Student: The target is the bacterial small ribosomal subunit protein bS16: MLKIRLSRAGKKNMPFFRVVLTEHTAAAKHGYKEVLGFYNPLTKEFKIKDVEKVKEYLSKGVQFSPRVEKLVKINNISL

The starting nanobody, numbered sequentially along its chain, is: QVQLQESGGGLVQPGGSLRLSCAASGTSSLDYGAGWYRQAPGKERELVASIFDDDFIFYAESVEGRFTISRDNVKNTLYLQMNSLKPEDTAMYYCRDYRSDSWGQGTQVTVSS

A model of the two together, with the target as the first chain:
């Protein structure tokens, strides 16, 4: 089962996050299938590269992690 | 304390190219992360491209394949190579340093036949 979640990147104490499509059970593994965007906590920017592609994934039953769902709501992204 | 200065803008015909530069001085460190933004008349400022500390790069869909962000950590300078320019790329272009959350004053790019 696939889901859309944050993948931590950057340096210690200066993180940023990739928004990724990944396997639901890949908690201990850093593998992901596709990078869909980013979240930069320093600037508070949350960007999705291709909103239509994300809509298609959602229609196929892909779910957001709770952290991504919150960011989508905060940033008023129309999905 | 942080100073960012953009340059390289100008008037260019459709299909042309420009290279923007953003020189950072003071305590600014573009190596944490930096980005190029643009604001066209009557529109909100939008992200064009970002580069982060591990060289992760993000491009807006409208510019991907045409624009290339890069940086030179020796010169402490951020670049944006803009190829295949279109009239809709006309805007004031700004650089932003993510560590300090500082902006430059902008450089105008005008693409007109």
């Amino acid at each position: 089962m696939l889901k859309i979640r944050l993948s931590r990147a950057g340096k210690k104490n200066m993180p940023f996050f990739r928004v990724v499509l990944t396997e639901h059970t890949a908690a201990a593994k850093h593998g992901y299938k596709e990078v869909l965007g980013f979240y930069n906590p320093l600037t508070k920017e949350f960007k999705i590269k291709d909103v239509e592609k994300v809509k298609e994934y959602l229609s196929k039953g892909v779910q957001f992690s709770p952290r991504v769902e919150k960011l989508v709501k905060i940033n008023n992204i129309s999905l | 304390q942080v100073q960012l200065q953009e340059s390289g803008g100008g008037l260019v015909q459709p299909g042309g190219s420009l290279r923007l530069s953003c020189a950072a001085s003071g305590t600014s460190s573009l190596d944490y992360g930096a980005g190029w933004y643009r604001q066209a008349p009557g529109k909100e400022r939008e992200l064009v491209a970002s580069i982060f500390d591990d060289d992760f790069i993000f491009y807006a869909e409208s510019v991907e394949g045409r624009f290339t962000i890069s940086r030179d950590n020796v010169k402490n300078t951020l670049y944006l190579q803009m190829n295949s320019l279109k009239p809709e790329d006309t805007a004031m272009y700004y650089c932003r340093d993510y560590r300090s959350d500082s902006w430059g004053q902008g450089t105008q790019v005008t693409v007109s036949s």

Tutor: Every structure and outcome here comes from computational prediction, with nothing measured in a lab.

Student: Should I prioritize Y32→L with S50→G when choosing which binders to make?

Tutor: No particular reason; predicted binding is about the same, so we keep the starting design. In CDR1, Y32 rests against target M14, which the smaller leucine only grazes, though binder Y98 now reaches M14 and may compensate. In CDR2, glycine gives up only a faint contact with target F38.

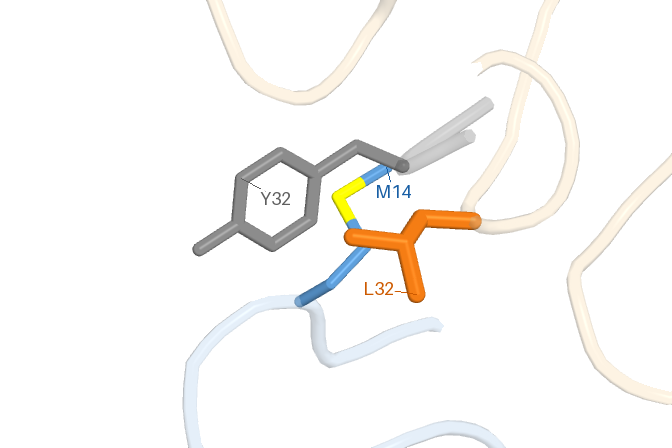
Y32→L beside target M14, with the old side chain in gray, the new one in orange and the target in blue. Here and below, any dashes link polar atoms that lie close in one sampled model; some don't hold up in repeat predictions, and the text doesn't count them.

Student: Is it true that F56→W, in CDR2, would leave binding unaffected?

Tutor: Yes, essentially unaffected in the model, so it is not kept. F56 lies against target F16, R18 and V35. Tryptophan keeps V35 but trades the others for G37 and F38, apparently shifting the packing without improving it.

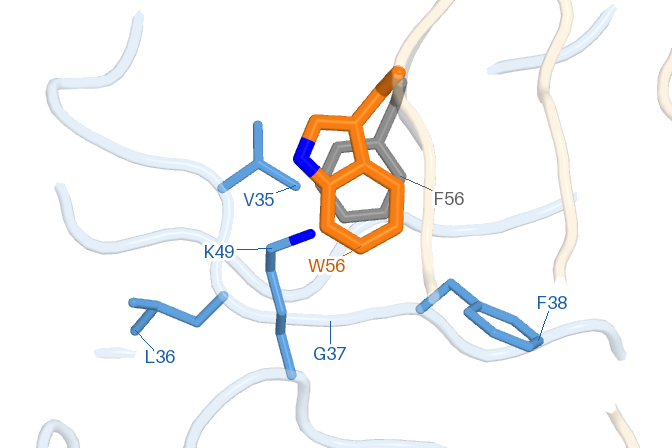
F56→W with target V35, G37, F38 and K49, the old binder laid onto the new pose.

Student: Does F56→Y compromise binding relative to the best design so far?

Tutor: No, it is predicted to match it, and F56 stays. Tyrosine keeps target F16 and V35 and exchanges R18 for F38. This largely hydrophobic patch seems to accept several aromatic rings.

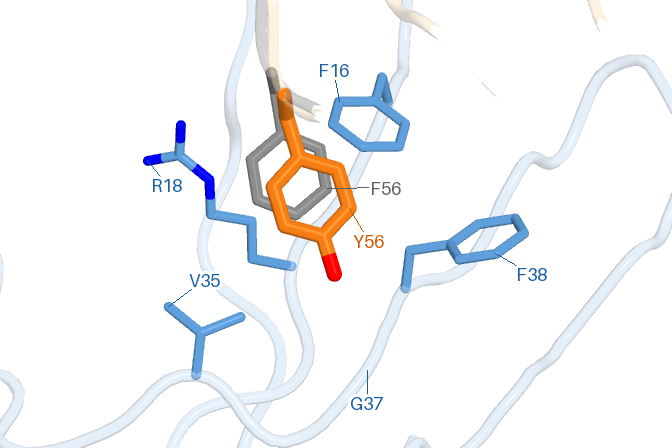
F56→Y among target F16, R18, V35 and F38.

Student: Does F58→R, also in CDR2, leave binding unchanged?

Tutor: No, predicted binding goes down sharply. F58 sits against target F38, K47 and K49, where a ring can meet both another ring and the lysines' hydrocarbon stems. Arginine removes that ring and adds positive charge near the lysines. Either could hurt, but the model cannot place this variant reliably.

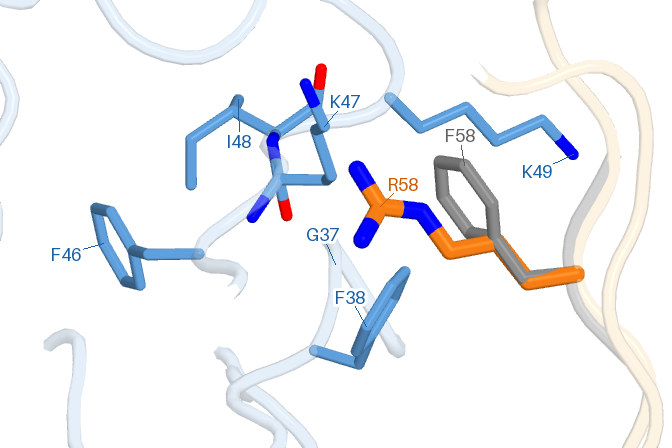
F58→R near target F38, K47 and K49, the variant laid onto the earlier design's pose.

Student: Does F52→W with F58→P weaken binding?

Tutor: Yes, the prediction says it does. F52, in CDR2, normally nestles against target F16, F38 and N40. Tryptophan may crowd that site, while proline removes the ring at 58 and constrains the backbone. The binding arrangement is uncertain, and neither mutation can be singled out.

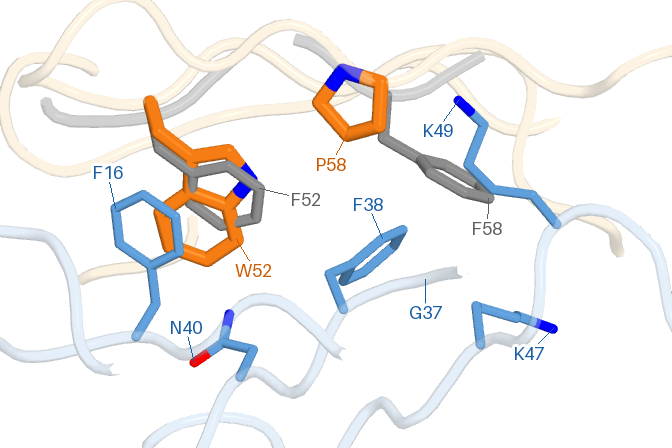
F52→W and F58→P with target F16, F38, N40, K47 and K49.

Student: Pick the right word for the F58→L design's binding: stronger or weaker?

Tutor: Much weaker, as predicted, again without a dependable bound structure. Leucine is hydrophobic and uncharged, so greasiness alone seems insufficient against target F38, K47 and K49. The flat face of phenylalanine probably matters.

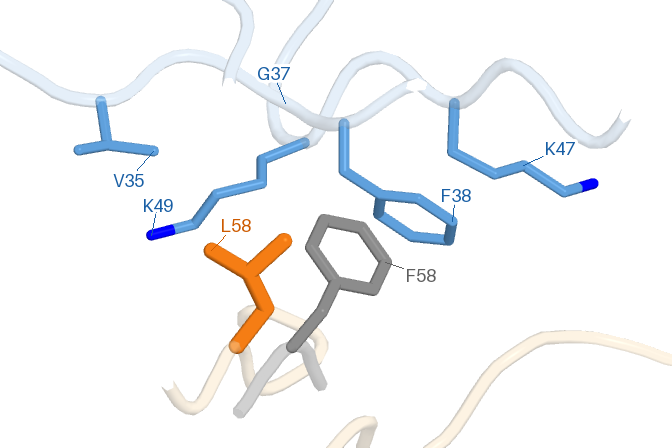
F58→L near target F38, K47 and K49.

Student: Should I prioritize Y32→E with F56→L?

Tutor: No, deprioritize it; predicted binding falls steeply. The pair removes one ring from target M14 and another from target F16, R18 and V35. Lost packing is a plausible cause, but the model settles on no trustworthy arrangement, and the mutations' shares are unknown.

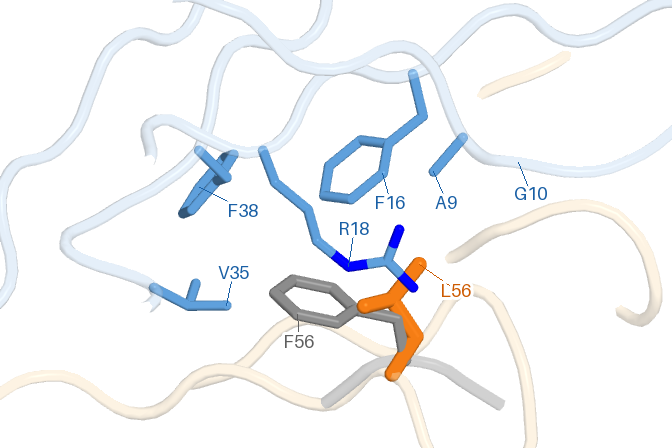
F56→L near target F16, R18 and V35.

Student: Would D31→E with F56→W leave binding unaffected?

Tutor: No, binding is expected to rise, making this the best design so far. W56 now holds all the target partners of F56, namely F16, R18 and V35, and adds F38. Neither residue at 31, in CDR1, makes a lasting target contact. Since F56→W alone was neutral, E31 seems to contribute, though the contacts do not show how. Both carry forward.

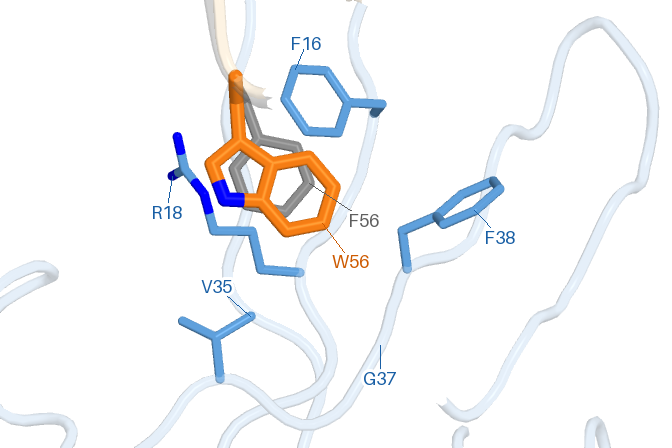
F56→W against target F16, R18, V35 and F38.

Student: Does F52→P with Y59→P, both in CDR2, compromise binding?

Tutor: Yes, it compromises predicted binding. P52 keeps target F16 but loses F38 and N40. P59 loses the backbone hydrogen bond to target K49, consistent with proline lacking an amide hydrogen. Binder D54's salt bridge to target R18 also goes, and new contacts elsewhere apparently fail to compensate.

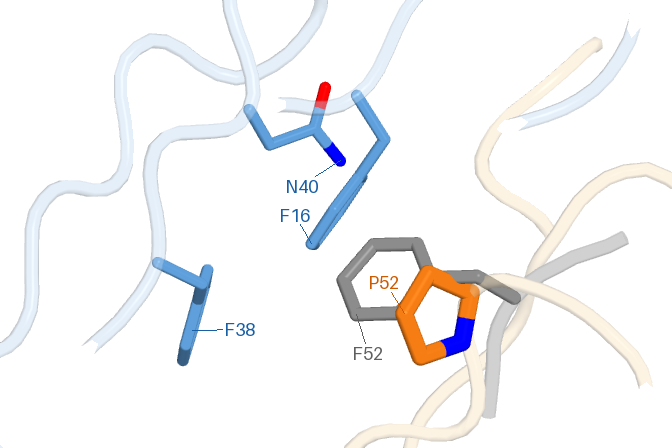
F52→P with target F16, F38 and N40.

Student: Does S50→Y with Y98→H leave binding unchanged?

Tutor: No, modelled binding goes down. Y50 merely brushes target N40, where serine brushed F38. In CDR3, H98 leaves target T43 for M14, L42 and N40, hydrogen bonding to the last. Meanwhile binder F52 loses target N40, and W56 loses F16 and F38. The new contacts may come at the expense of more valuable aromatic packing.

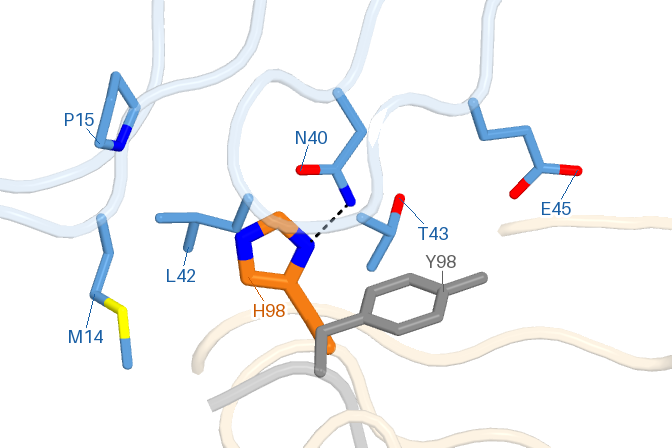
Y98→H among target M14, N40, L42 and T43.

Student: Does D53→Q with Y59→D, both in CDR2, weaken binding?

Tutor: No, it strengthens predicted binding, and both mutations enter the best design so far. Q53 keeps the packing and backbone hydrogen bond to target K11, though it loses G10. D59 retains the backbone hydrogen bond to target K49 and adds a salt bridge to it. That charge pairing is a plausible benefit, but the mutations are not tested separately.

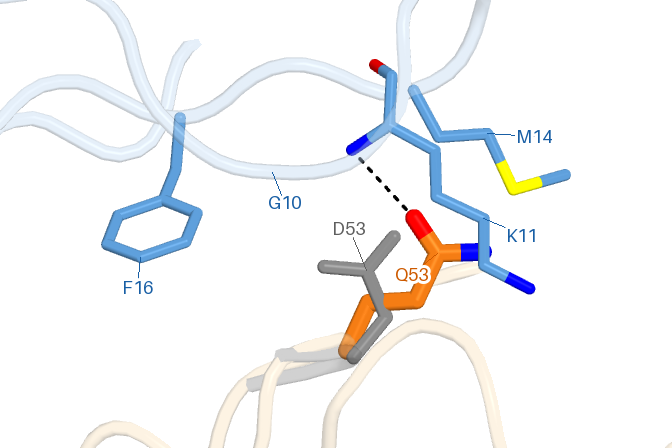
D53→Q beside target G10, K11 and M14.

Student: Stronger or weaker for Q53→P with W56→F?

Tutor: Weaker, in the prediction. Proline touches target F16 but abandons K11 and the hydrogen bond to its backbone. The smaller ring at 56 loses target R18, and binder D59's salt bridge disappears. Any of these losses could contribute.

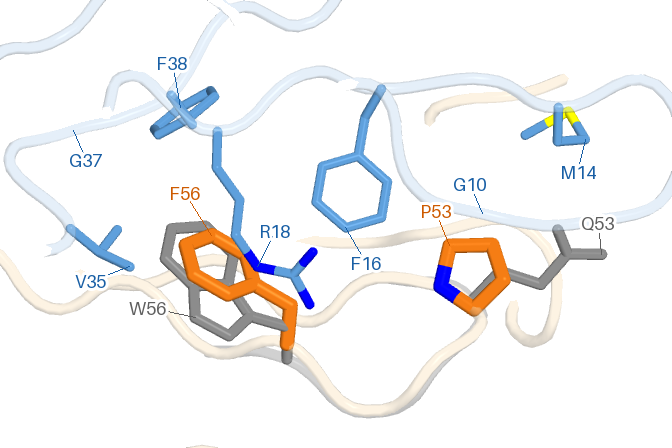
Q53→P and W56→F with target G10, M14, F16, R18, V35 and F38.

Student: Should I prioritize F52→V with R99→Y?

Tutor: No, deprioritize it; computed binding falls a long way. Valine reaches only target F16, leaving F38 and N40, as proline did. In CDR3, R99 lies against target M14, while tyrosine finds no stable partner. Valine is probably too short to bridge the target's two rings, though the mutation at 99 may also cost something.

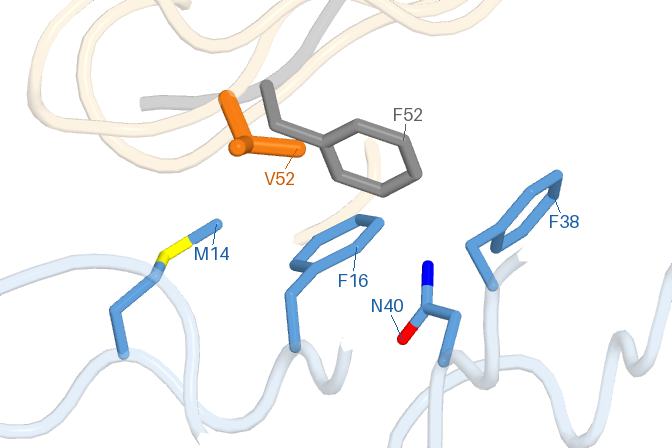
F52→V with target F16, F38 and N40.

Student: Is it true that F58→E would leave binding unaffected?

Tutor: No, predicted binding would drop greatly. Glutamate forms a salt bridge with target K49 and still touches F38, but loses the packing along K47, I48 and K49. Binder D59 also loses its backbone hydrogen bond to K49. Complementary charge seems a poor substitute for the ring.

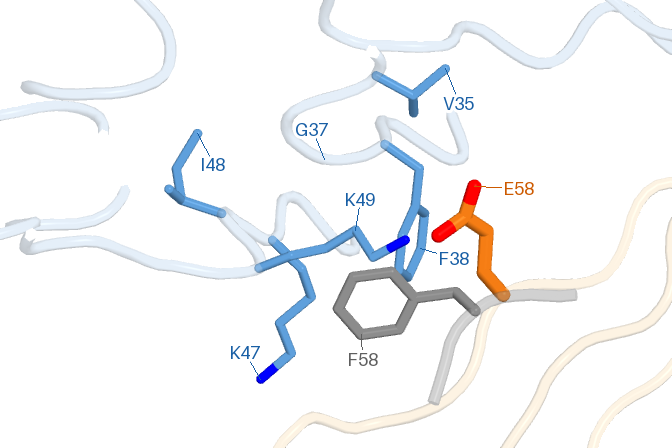
F58→E beside target F38, K47, I48 and K49.

Student: Does Q53→S compromise binding relative to the best design so far?

Tutor: No, it is a large predicted improvement, and we carry it forward. Glutamine engages only target K11, whereas serine packs against both K11 and M14 and hydrogen bonds to the backbone of each. Neighboring binder D54 gains packing and a backbone hydrogen bond with target G10. A small polar side chain probably lets the two loops fit more closely.

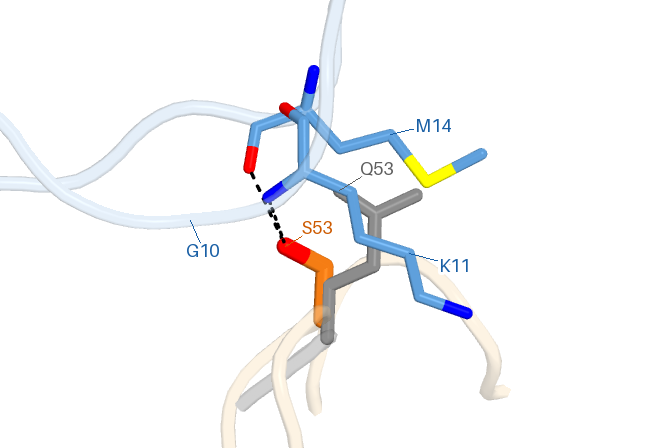
Q53→S beside target G10, K11 and M14.

Student: Does W56→F on its own leave binding unchanged?

Tutor: No, predicted binding goes down, so W56 stays. Phenylalanine keeps target F16, R18 and V35 but loses F38. The two rings tied in the starting design, so tryptophan's advantage seems to depend on its surroundings letting it span the whole patch.

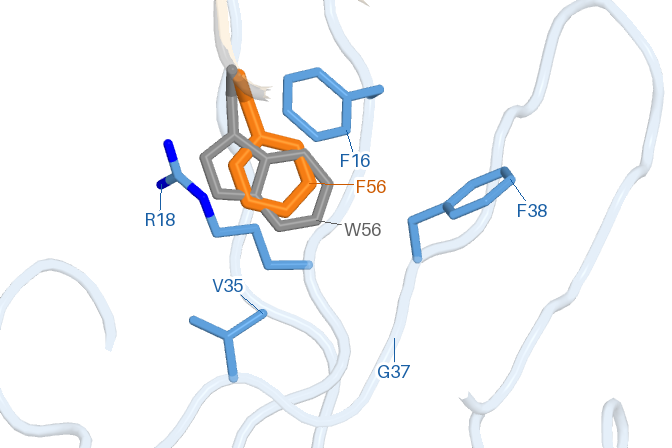
W56→F against target F16, R18, V35 and F38.

Student: Does E31→Y with D54→L weaken binding?

Tutor: Yes, severely, according to the model. E31 now rests on target M14, while tyrosine only skims K11. In CDR2, leucine loses D54's salt bridge with target R18, its hydrogen bond to the G10 backbone and its packing against F16. A nonpolar side chain cannot replace those polar bonds, a likely cost, though position 31 may share the blame.

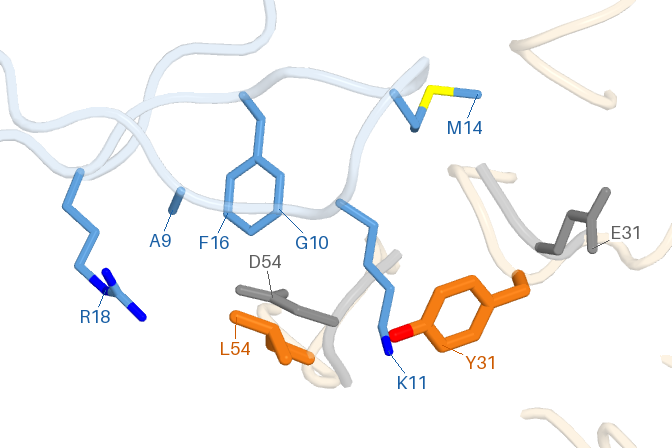
E31→Y and D54→L with target G10, K11, M14, F16 and R18.

Student: Which word fits F52→M with F58→Q: stronger or weaker?

Tutor: Far weaker, by prediction. Methionine keeps target F16 and N40 but loses F38. Glutamine keeps F38 but loses G37, K47 and K49, and binder E64's salt bridge to K49 breaks too. Flexible chains apparently cannot reproduce the broad packing of the two rings.

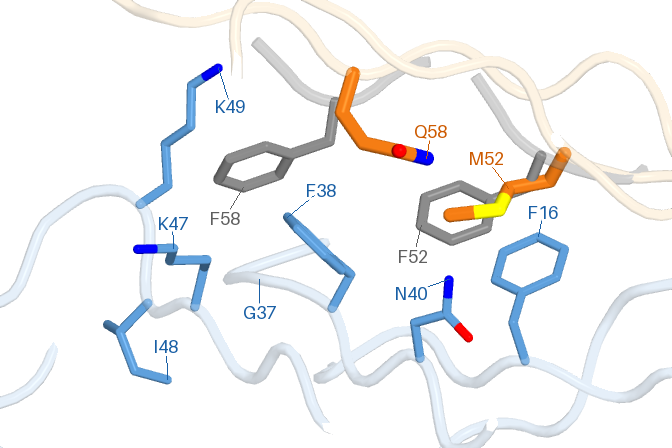
F52→M and F58→Q with target F16, G37, F38, N40, K47 and K49.

Student: Which design is best overall?

Tutor: The one carrying D31→E, D53→S, F56→W and Y59→D. It is predicted to bind far better than the start, with a confidently modelled interface: QVQLQESGGGLVQPGGSLRLSCAASGTSSLEYGAGWYRQAPGKERELVASIFSDDWIFDAESVEGRFTISRDNVKNTLYLQMNSLKPEDTAMYYCRDYRSDSWGQGTQVTVSS

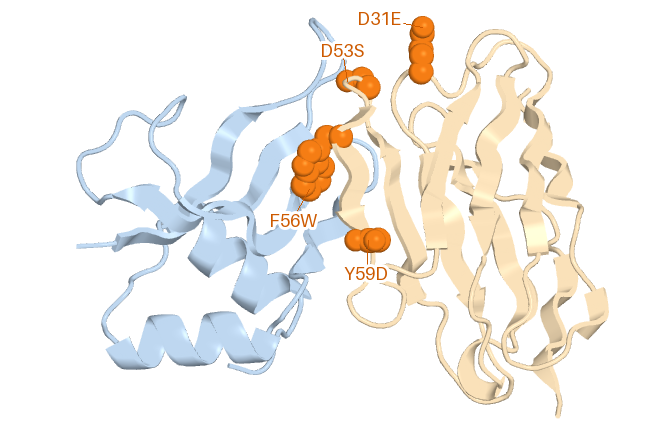
The whole final complex, with the target in pale blue, the binder in pale orange and the side chains that differ from the start as orange spheres.

Student: What does this target want from a binder?

Tutor: The predictions favor aromatic CDR2 residues over the target's strands around F16 and F38. That means phenylalanine at 58, phenylalanine at 52, though its replacements all came paired with other mutations, and tryptophan at 56 in the final context. At 53 they favor a small polar serine that bonds to the backbone of the target's K11 and M14 loop.

Around that core, the favored design sets acids against the target's positive charges, with D54 meeting R18, and D59 and E64 meeting K49. Binder E31 and Y32 cover target M14, and Y98 covers T43. Binder Y37 and R96 pair with target E45, and L47 lies against F38 and K47, but those three positions are untested.

The predictions argue against giving up the ring at 58, even for a salt bridge. More tentatively, they disfavor shrinking 52, putting leucine at 54 or 56, and introducing proline into CDR2.